# Binder replacements against Gemmatimonas TonB

The target is the energy transducer TonB from Gemmatimonas sp.

Target sequence: MPDERPQMLNDDLPFRYPVAMYQRKVQGNVILRLFVDADGRVVPDSIRIAEPSGHAALDSAALAGASQLRFRPARLRGTPMAVVLRYPVHFRHPQGAPLPADSL

Starting binder: SNLIPLPGGWVYDPKNHVKARISSVELVTPENFGELSDVEGLVVEKMVENYFAEVEANGGKADPEVYKIPKKLKKLVKKWLKKLKKRLQ

The two are predicted to dock like this:
């Protein structure tokens, strides 16, 4: 098992709220599963939806952005290692209704 | 960074109206990846990379229970090892 978890390096999240969903204030939670290799890169063919949001547009937006994530890779005693992540992506409109557990 | 840290390990992007985090981390092994049929080659590739990384980190040893290869994947492992040997030459 690695002794250092991956750390995301992006300055912005690479997910774009779909315009139609944003205008309708539709919110949702997508959980991705993806490989981060020993170079800290997402393996594009590994990207899967582990838990869909219930809105295809939000799910597609999460999939489309996932390959742009960059990480400091997981390590074992300084040596980089590949891992599988579960990676929740939550779309939250500034004026949308609160969802349960969001305030925690 | 333009991201705002939130409790629970979340980062919030106020420009894009989205938050995200890492909720779990697991080693890449065939047993930990439930859908192998469309990703078997990727699983084998990453598992072999992890094997060599662990050998390097532990002075020549890796946990044999983590790197057990199911019989159905042995052909893929052989193909990947040939490919790796070419790249190292």
């Amino acid at each position: 098992m690695p002794d250092e978890r991956p750390q995301m390096l992006n300055d912005d999240l690479p997910f774009r709220y779909p315009v139609a969903m944003y205008q309708r204030k539709v919110q949702g939670n997508v959980i991705l599963r993806l490989f981060v290799d020993a170079d800290g890169r997402v393996v594009p063919d590994s990207i899967r939806i582990a838990e869909p949001s219930g809105h295809a547009a939000l799910d597609s937006a999460a999939l489309a952005g996932a390959s742009q994530l960059r990480f400091r890779p997981a390590r074992l005693r300084g040596t980089p290692m590949a891992v599988v992540l579960r990676y929740p992506v939550h779309f939250r409109h500034p004026q949308g209704a609160p969802l349960p557990a969001d305030s925690l | 960074s333009n991201l705002i840290p939130l409790p629970g390990g979340w980062v919030y992007d106020p420009k894009n109206h989205v938050k995200a985090r890492i909720s779990s981390v697991e080693l890449v092994t065939p047993e930990n990846f439930g859908e192998l049929s469309d990703v078997e080659g990727l699983v084998v590739e990453k598992m072999v990379e992890n094997y060599f990384a662990e050998v390097e980190a532990n002075g020549g040893k890796a946990d044999p229970e983590v790197y057990k290869i199911p019989k159905k994947l042995k052909k893929l492992v052989k193909k990947w090892l040939k490919k790796l040997k070419k790249r190292l030459q």

All structures and effects on binding here are computed predictions, not measurements.

## Trial 1

The binder replacements p.Ala20Tyr and p.Ser24Ala together give a predicted gain. In the binder's third strand, Tyr20 keeps alanine's contacts with target Leu13 and Tyr87 and trades target Val89 for Met8. In the fourth strand, Ala24 holds the same backbone hydrogen bond to target Arg86 as serine. Neither change can be credited alone, and both enter the parent sequence.

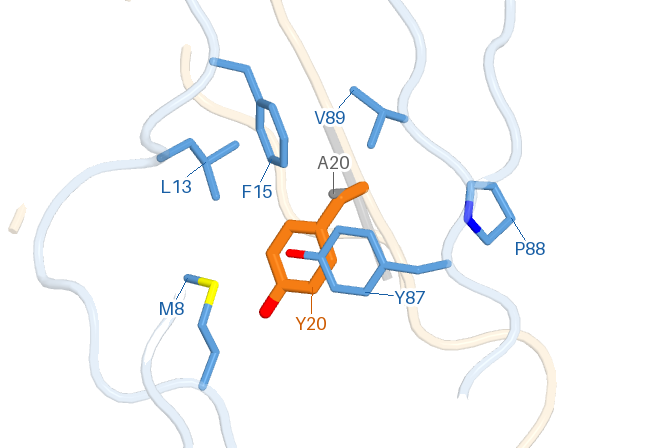
p.Ala20Tyr near target Met8, Leu13, Tyr87 and Val89, with the old side chain gray, the new one orange and target residues blue. Only one of the repeated predictions is pictured each time, with dashes for its possible hydrogen bonds; the discussion ignores those that don't recur across predictions.

## Trial 2

With p.His17Trp and p.Ala24Phe, the design ranks worse than the parent sequence. Binder Trp17 still lies against target Tyr17, Tyr22 and Pro94 but lacks histidine's hydrogen bond to Tyr22. Binder Phe24 finds no partner beyond target Arg86. Either the lost bond or the added bulk could be responsible, and neither replacement is kept.

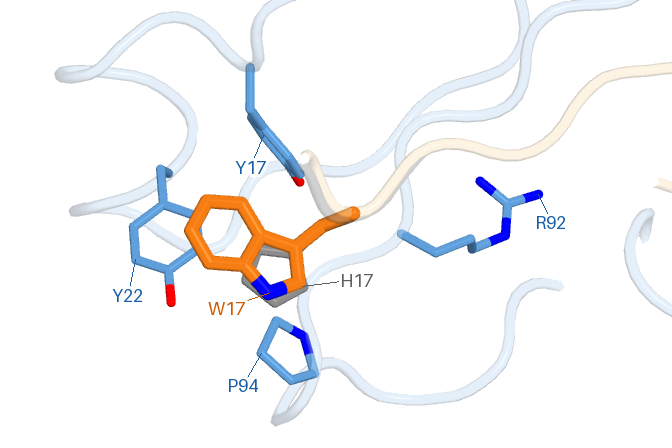
p.His17Trp beside target Tyr17, Tyr22, Arg92 and Pro94.

## Trial 3

Combining p.Val28Met and p.Glu40Thr brings a large predicted loss. In the parent sequence, loop residue Val28 touches target Phe35, Ala82 and Val83, while Glu40 in the second helix forms a salt bridge with target Arg33. The variant cannot be placed reliably and is dropped. A longer side chain at 28 or the missing charge at 40 might be the cause.

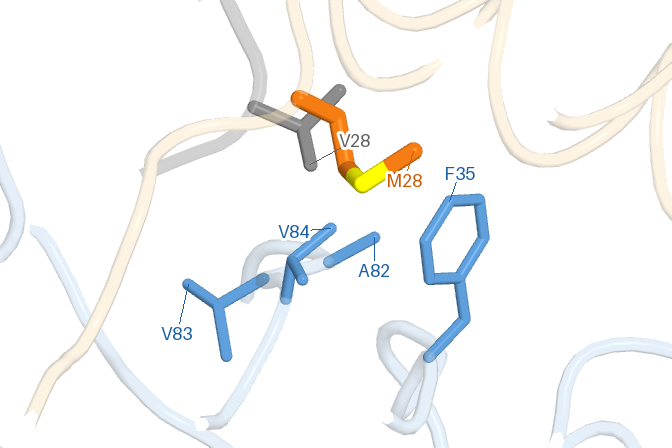
p.Val28Met with target Phe35, Ala82, Val83 and Val84.

## Trial 4

Predicted binding is far weaker with p.Val25Ile. Valine in the binder's fourth strand nestles among target Pro2, Arg5, Pro6, Val83 and Leu85. Isoleucine meets only target Leu85 and Tyr87, and the binder shifts. The site seems too snug for another methylene group, so valine stays.

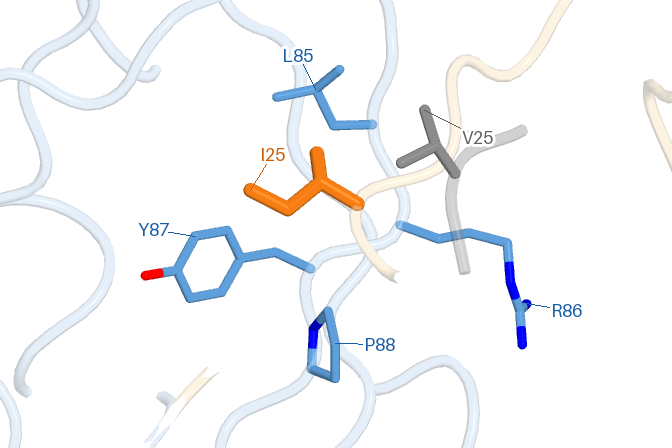
p.Val25Ile near target Leu85 and Tyr87, with the old binder overlaid on the new pose.

## Trial 5

The p.Leu27Pro variant is predicted to bind far worse. Binder Leu27 reaches target Pro2, Leu76 and Met81 from the end of the fourth strand, whereas proline touches only target Met1. The shorter side chain probably gives up useful hydrophobic contact, and its ring may distort the strand. Leucine is retained.

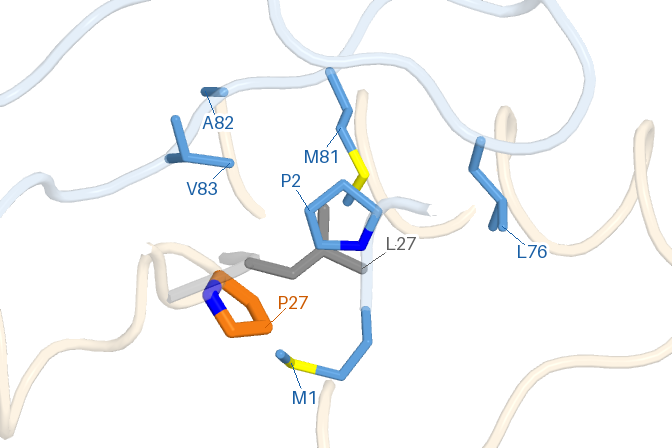
p.Leu27Pro with target Met1, Pro2, Leu76 and Met81.

## Trial 6

Predicted affinity is much lower after p.Glu65Tyr. Glu65, in the binder's third helix, rests against target Arg77, where a negative charge plausibly helps. The tyrosine variant yields no dependable arrangement, so its contacts are unknown. The parent sequence stands.

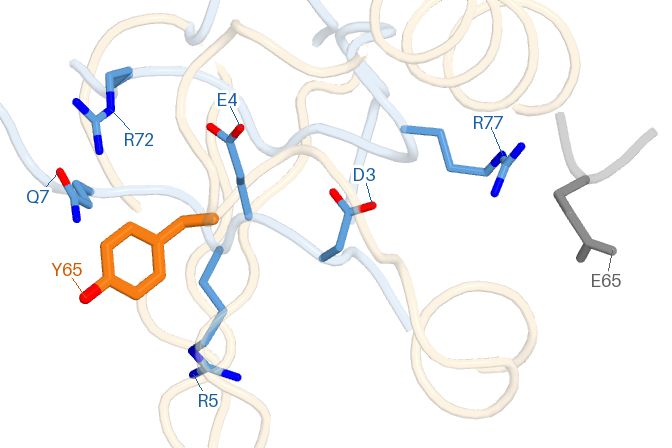
p.Glu65Tyr overlaid on the earlier design's pose, near target Glu4, Arg5, Arg72 and Arg77.

## Trial 7

The replacement p.Glu26Asp ranks far worse and is discarded. Binder Glu26 pairs with target Val84 through a backbone hydrogen bond, and the variant has no trustworthy placement. Aspartate preserves the charge but generally favors strands less, which may unsettle this pairing.

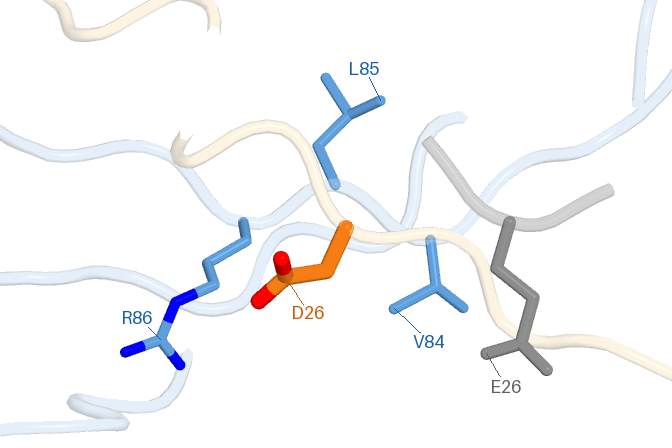
p.Glu26Asp overlaid on the earlier design's pose, beside target Val84, Leu85 and Arg86.

## Trial 8

A large predicted loss follows p.Glu40Trp. Binder Glu40 pairs its charge with target Arg33 and lies against target Phe35 and Ser46. Tryptophan makes no lasting contact, and the binder moves. This suggests that the acidic side chain helps position the second helix, and it remains in the parent sequence.

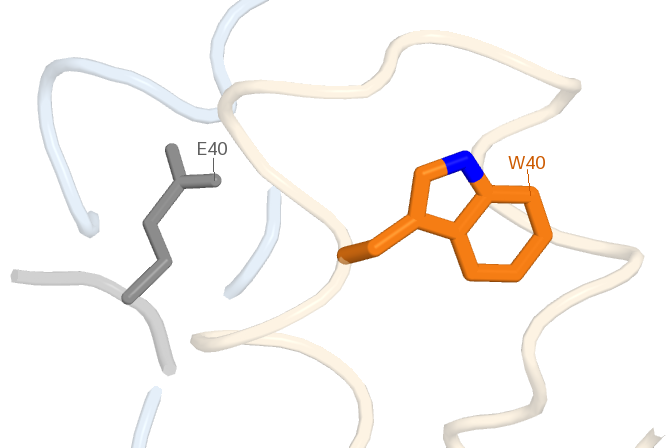
p.Glu40Trp with the old binder overlaid on the new pose and no target residue close enough to draw.

## Trial 9

With p.Glu26Asn, predicted binding is much weaker. The modelled complex is too uncertain to show whether the backbone bond to target Val84 survives. Asparagine and aspartate differ in charge, but both are short and poor strand formers, which points to backbone preference as a possible shared cause. Binder Glu26 stays.

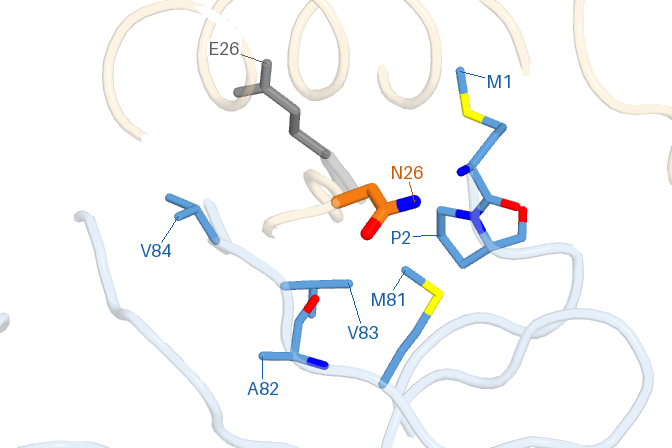
p.Glu26Asn with target Met1, Pro2 and Met81 through Val84.

## Trial 10

The p.Tyr67Lys variant ranks far worse. Tyrosine in the binder's third helix leans on target Met81, while lysine finds no stable partner. The backbone bond between binder Val28 and target Ala82 also disappears. A charged side chain likely suits the methionine surface poorly, and the replacement is dropped.

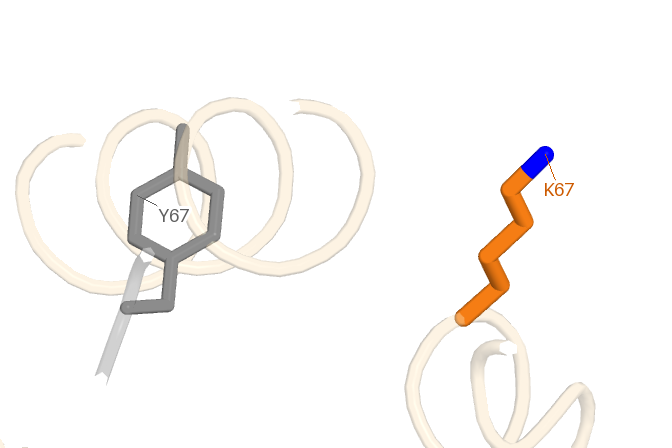
p.Tyr67Lys with the old binder overlaid on the new pose and no target residue within drawing range.

## Trial 11

Together, p.Val18Tyr and p.Tyr67Phe give much lower predicted affinity. In the parent sequence, third-strand Val18 sits against target Leu13, Phe15 and Phe91, and binder Tyr67 meets target Met81. No reliable complex emerges for the variant. Crowding at 18 and loss of the hydroxyl at 67 are both possible causes, and neither change is carried forward.

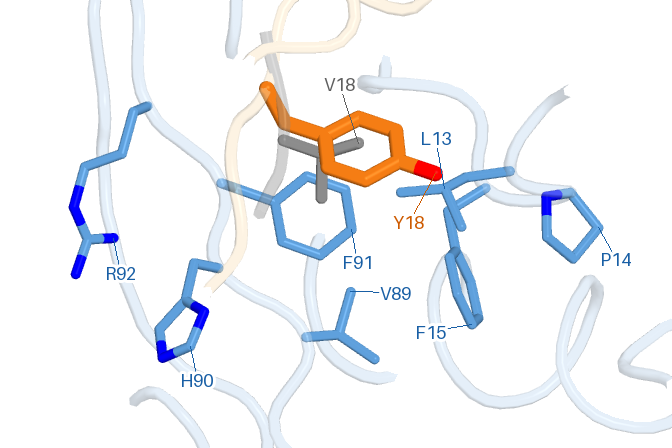
p.Val18Tyr among target Leu13, Phe15, Val89 and Phe91.

## Trial 12

A binder carrying p.Tyr67Ile is predicted to bind far worse. Isoleucine loses the contact with target Met81, and binder Val28 again loses its backbone bond to target Ala82, although new contacts form elsewhere. Hydrophobicity alone appears insufficient here; tyrosine's reach or shape may matter. Tyrosine is kept.

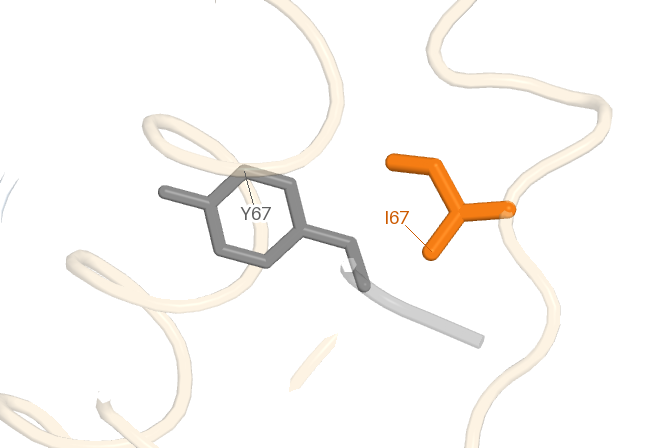
p.Tyr67Ile with the old binder overlaid on the new pose and no target residue near enough to show.

## Trial 13

The replacement p.Glu65Lys produces a large predicted loss. Glutamate's contact with target Arg77 goes, and lysine gains none in return. Repulsion may contribute, but neutral tyrosine also fares badly, so losing the acid is the simpler inference. The parent sequence is unchanged.

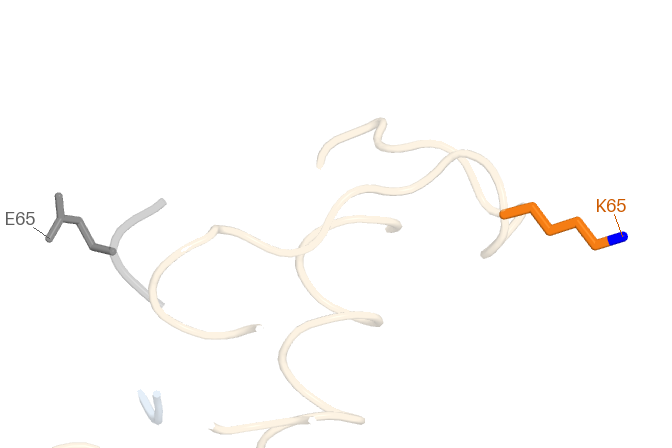
p.Glu65Lys with the old binder overlaid on the new pose and no target residue close enough to appear.

## Trial 14

Predicted binding is far weaker after p.Leu3Arg. Leu3, in the binder's opening loop, touches target Leu13. The variant's position on the target is unresolved, but placing a charge against this nonpolar side chain is plausibly costly. Leucine stays.

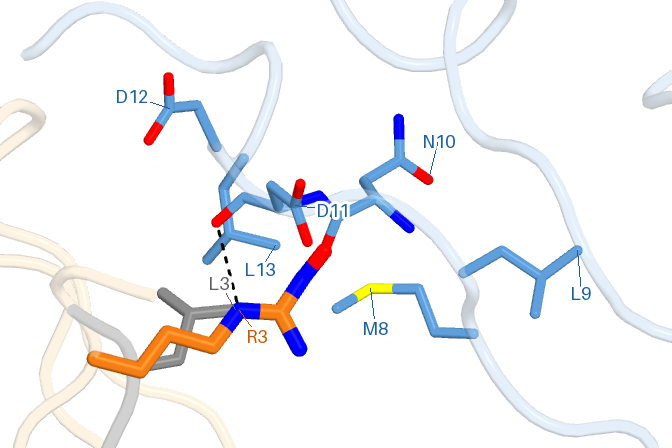
p.Leu3Arg beside target Met8 through Leu13.

## Trial 15

On its own, p.Ala24Trp ranks worse. Tryptophan keeps alanine's backbone bond and packing with target Arg86, so the contacts do not explain the loss. Taken with phenylalanine in trial 2, it hints that large rings are unhelpful here. Binder Ala24 is retained.

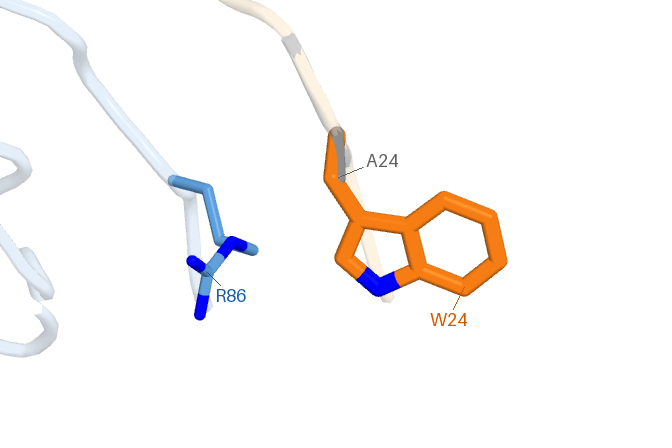
p.Ala24Trp beside target Arg86.

## Trial 16

The replacement p.Pro70Phe produces a large predicted gain. Proline in the binder's third helix has no persistent target contact, whereas phenylalanine lies against target Thr79 and Met81. Nearby, binder Val66 takes over from Glu65 in touching target Arg77. The ring probably buries nonpolar surface, and removing proline may also steady the helix. Phe70 joins the parent sequence.

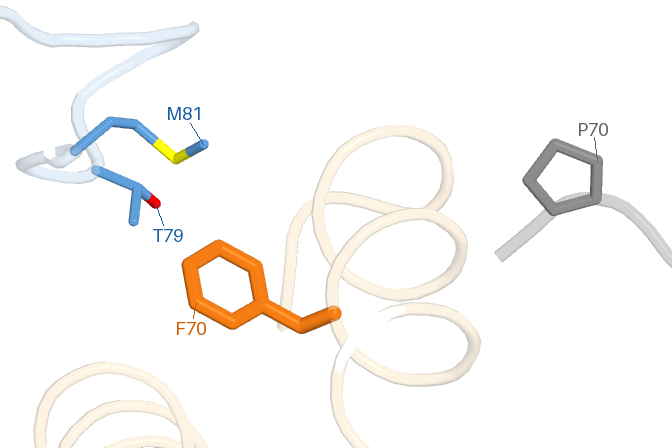
p.Pro70Phe near target Thr79 and Met81, with the old binder overlaid on the new pose.

## Trial 17

Predicted affinity is higher with p.Tyr20Ala, which restores the starting residue. Alanine gives up target Met8 and regains Val89. Binder Asn2 recovers its backbone bond to target Asp11, while binder Val11 and Ile22 meet target Leu13 and Pro6, respectively. The small side chain may let its neighbors settle closer. Ala20 is carried forward, casting doubt on tyrosine's part in the gain of trial 1.

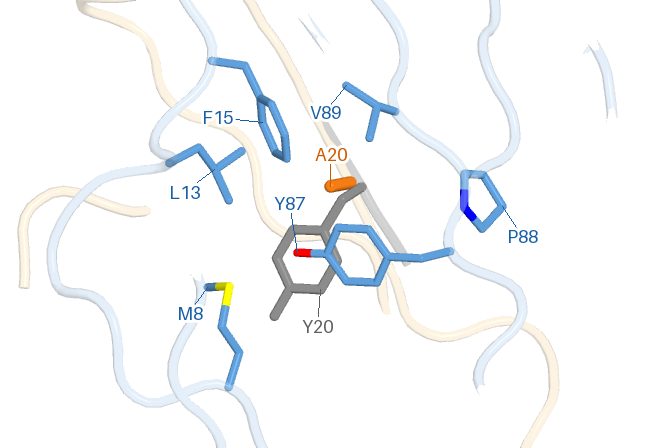
p.Tyr20Ala near target Met8, Leu13, Tyr87 and Val89.

## Trial 18

With p.His17Phe, predicted binding is about the same. Both rings contact target Tyr17, Tyr22 and Pro94, and the backbone bond to target Arg92 persists. Histidine no longer hydrogen-bonds to target Tyr22 in this parent sequence, so ring packing may be all its side chain supplies. Histidine stays.

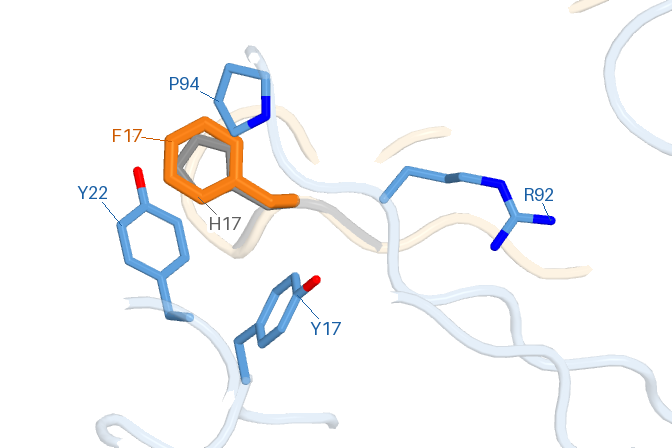
p.His17Phe beside target Tyr17, Tyr22, Arg92 and Pro94.

## Trial 19

The pair p.Ala24Ser and p.Ile69Glu ranks about level with the parent sequence. Binder Ser24 engages target Arg86 just as alanine does. In the binder's third helix, Ile69 only grazes target Leu76, and glutamate has no consistent partner. Both changes appear tolerated, although opposing effects could cancel. Neither is adopted.

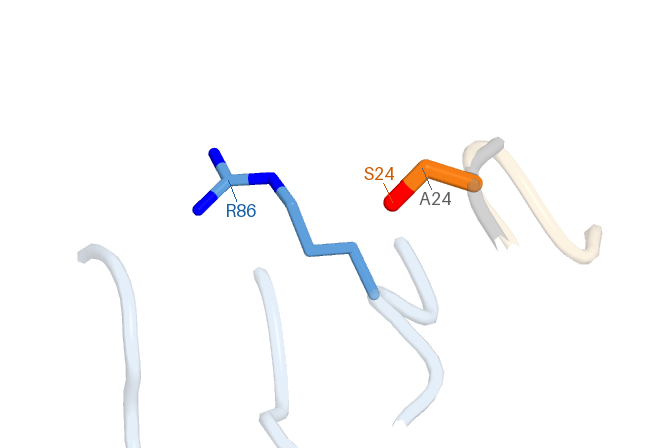
p.Ala24Ser beside target Arg86.

## Final design

The best design comes from trial 17. It differs from the start by p.Ser24Ala and p.Pro70Phe and is predicted to bind far better, with a confidently modelled interface.

Final sequence: SNLIPLPGGWVYDPKNHVKARISAVELVTPENFGELSDVEGLVVEKMVENYFAEVEANGGKADPEVYKIFKKLKKLVKKWLKKLKKRLQ

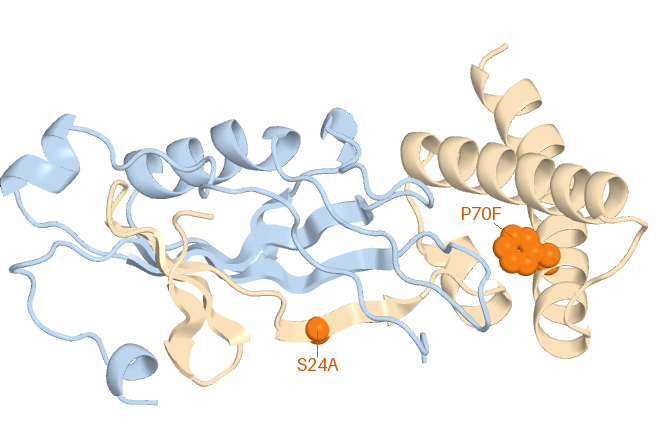
The final complex, with the target pale blue, the binder pale orange and the side chains from p.Ser24Ala and p.Pro70Phe as orange spheres.

## What this target wants

The predictions favor a binder whose residues 17 to 28 pair, backbone to backbone, along target Ala82 to Arg92. On the binder, this stretch suits histidine or phenylalanine at 17, small residues at 20 and 24, valine at 25, glutamate at 26 and leucine at 27. Binder Val18, Ile22 and Val28 add hydrophobic contacts, though none is tested alone.

Outside this stretch, the predictions favor binder Leu3 against target Leu13, binder Glu40 opposite target Arg33 and, most clearly, binder Phe70 over target Thr79 and Met81. Binder Glu65 and Tyr67 also seem worth keeping, although they are tested only before Phe70 arrives and neither holds a steady target contact in the final model.

The changes to avoid, by these predictions, are large rings at binder positions 20 and 24, extra bulk at 25, poor strand formers at 26 and 27, positive charge at 3 or 67, isoleucine at 67, and loss of the acids at 40 and 65.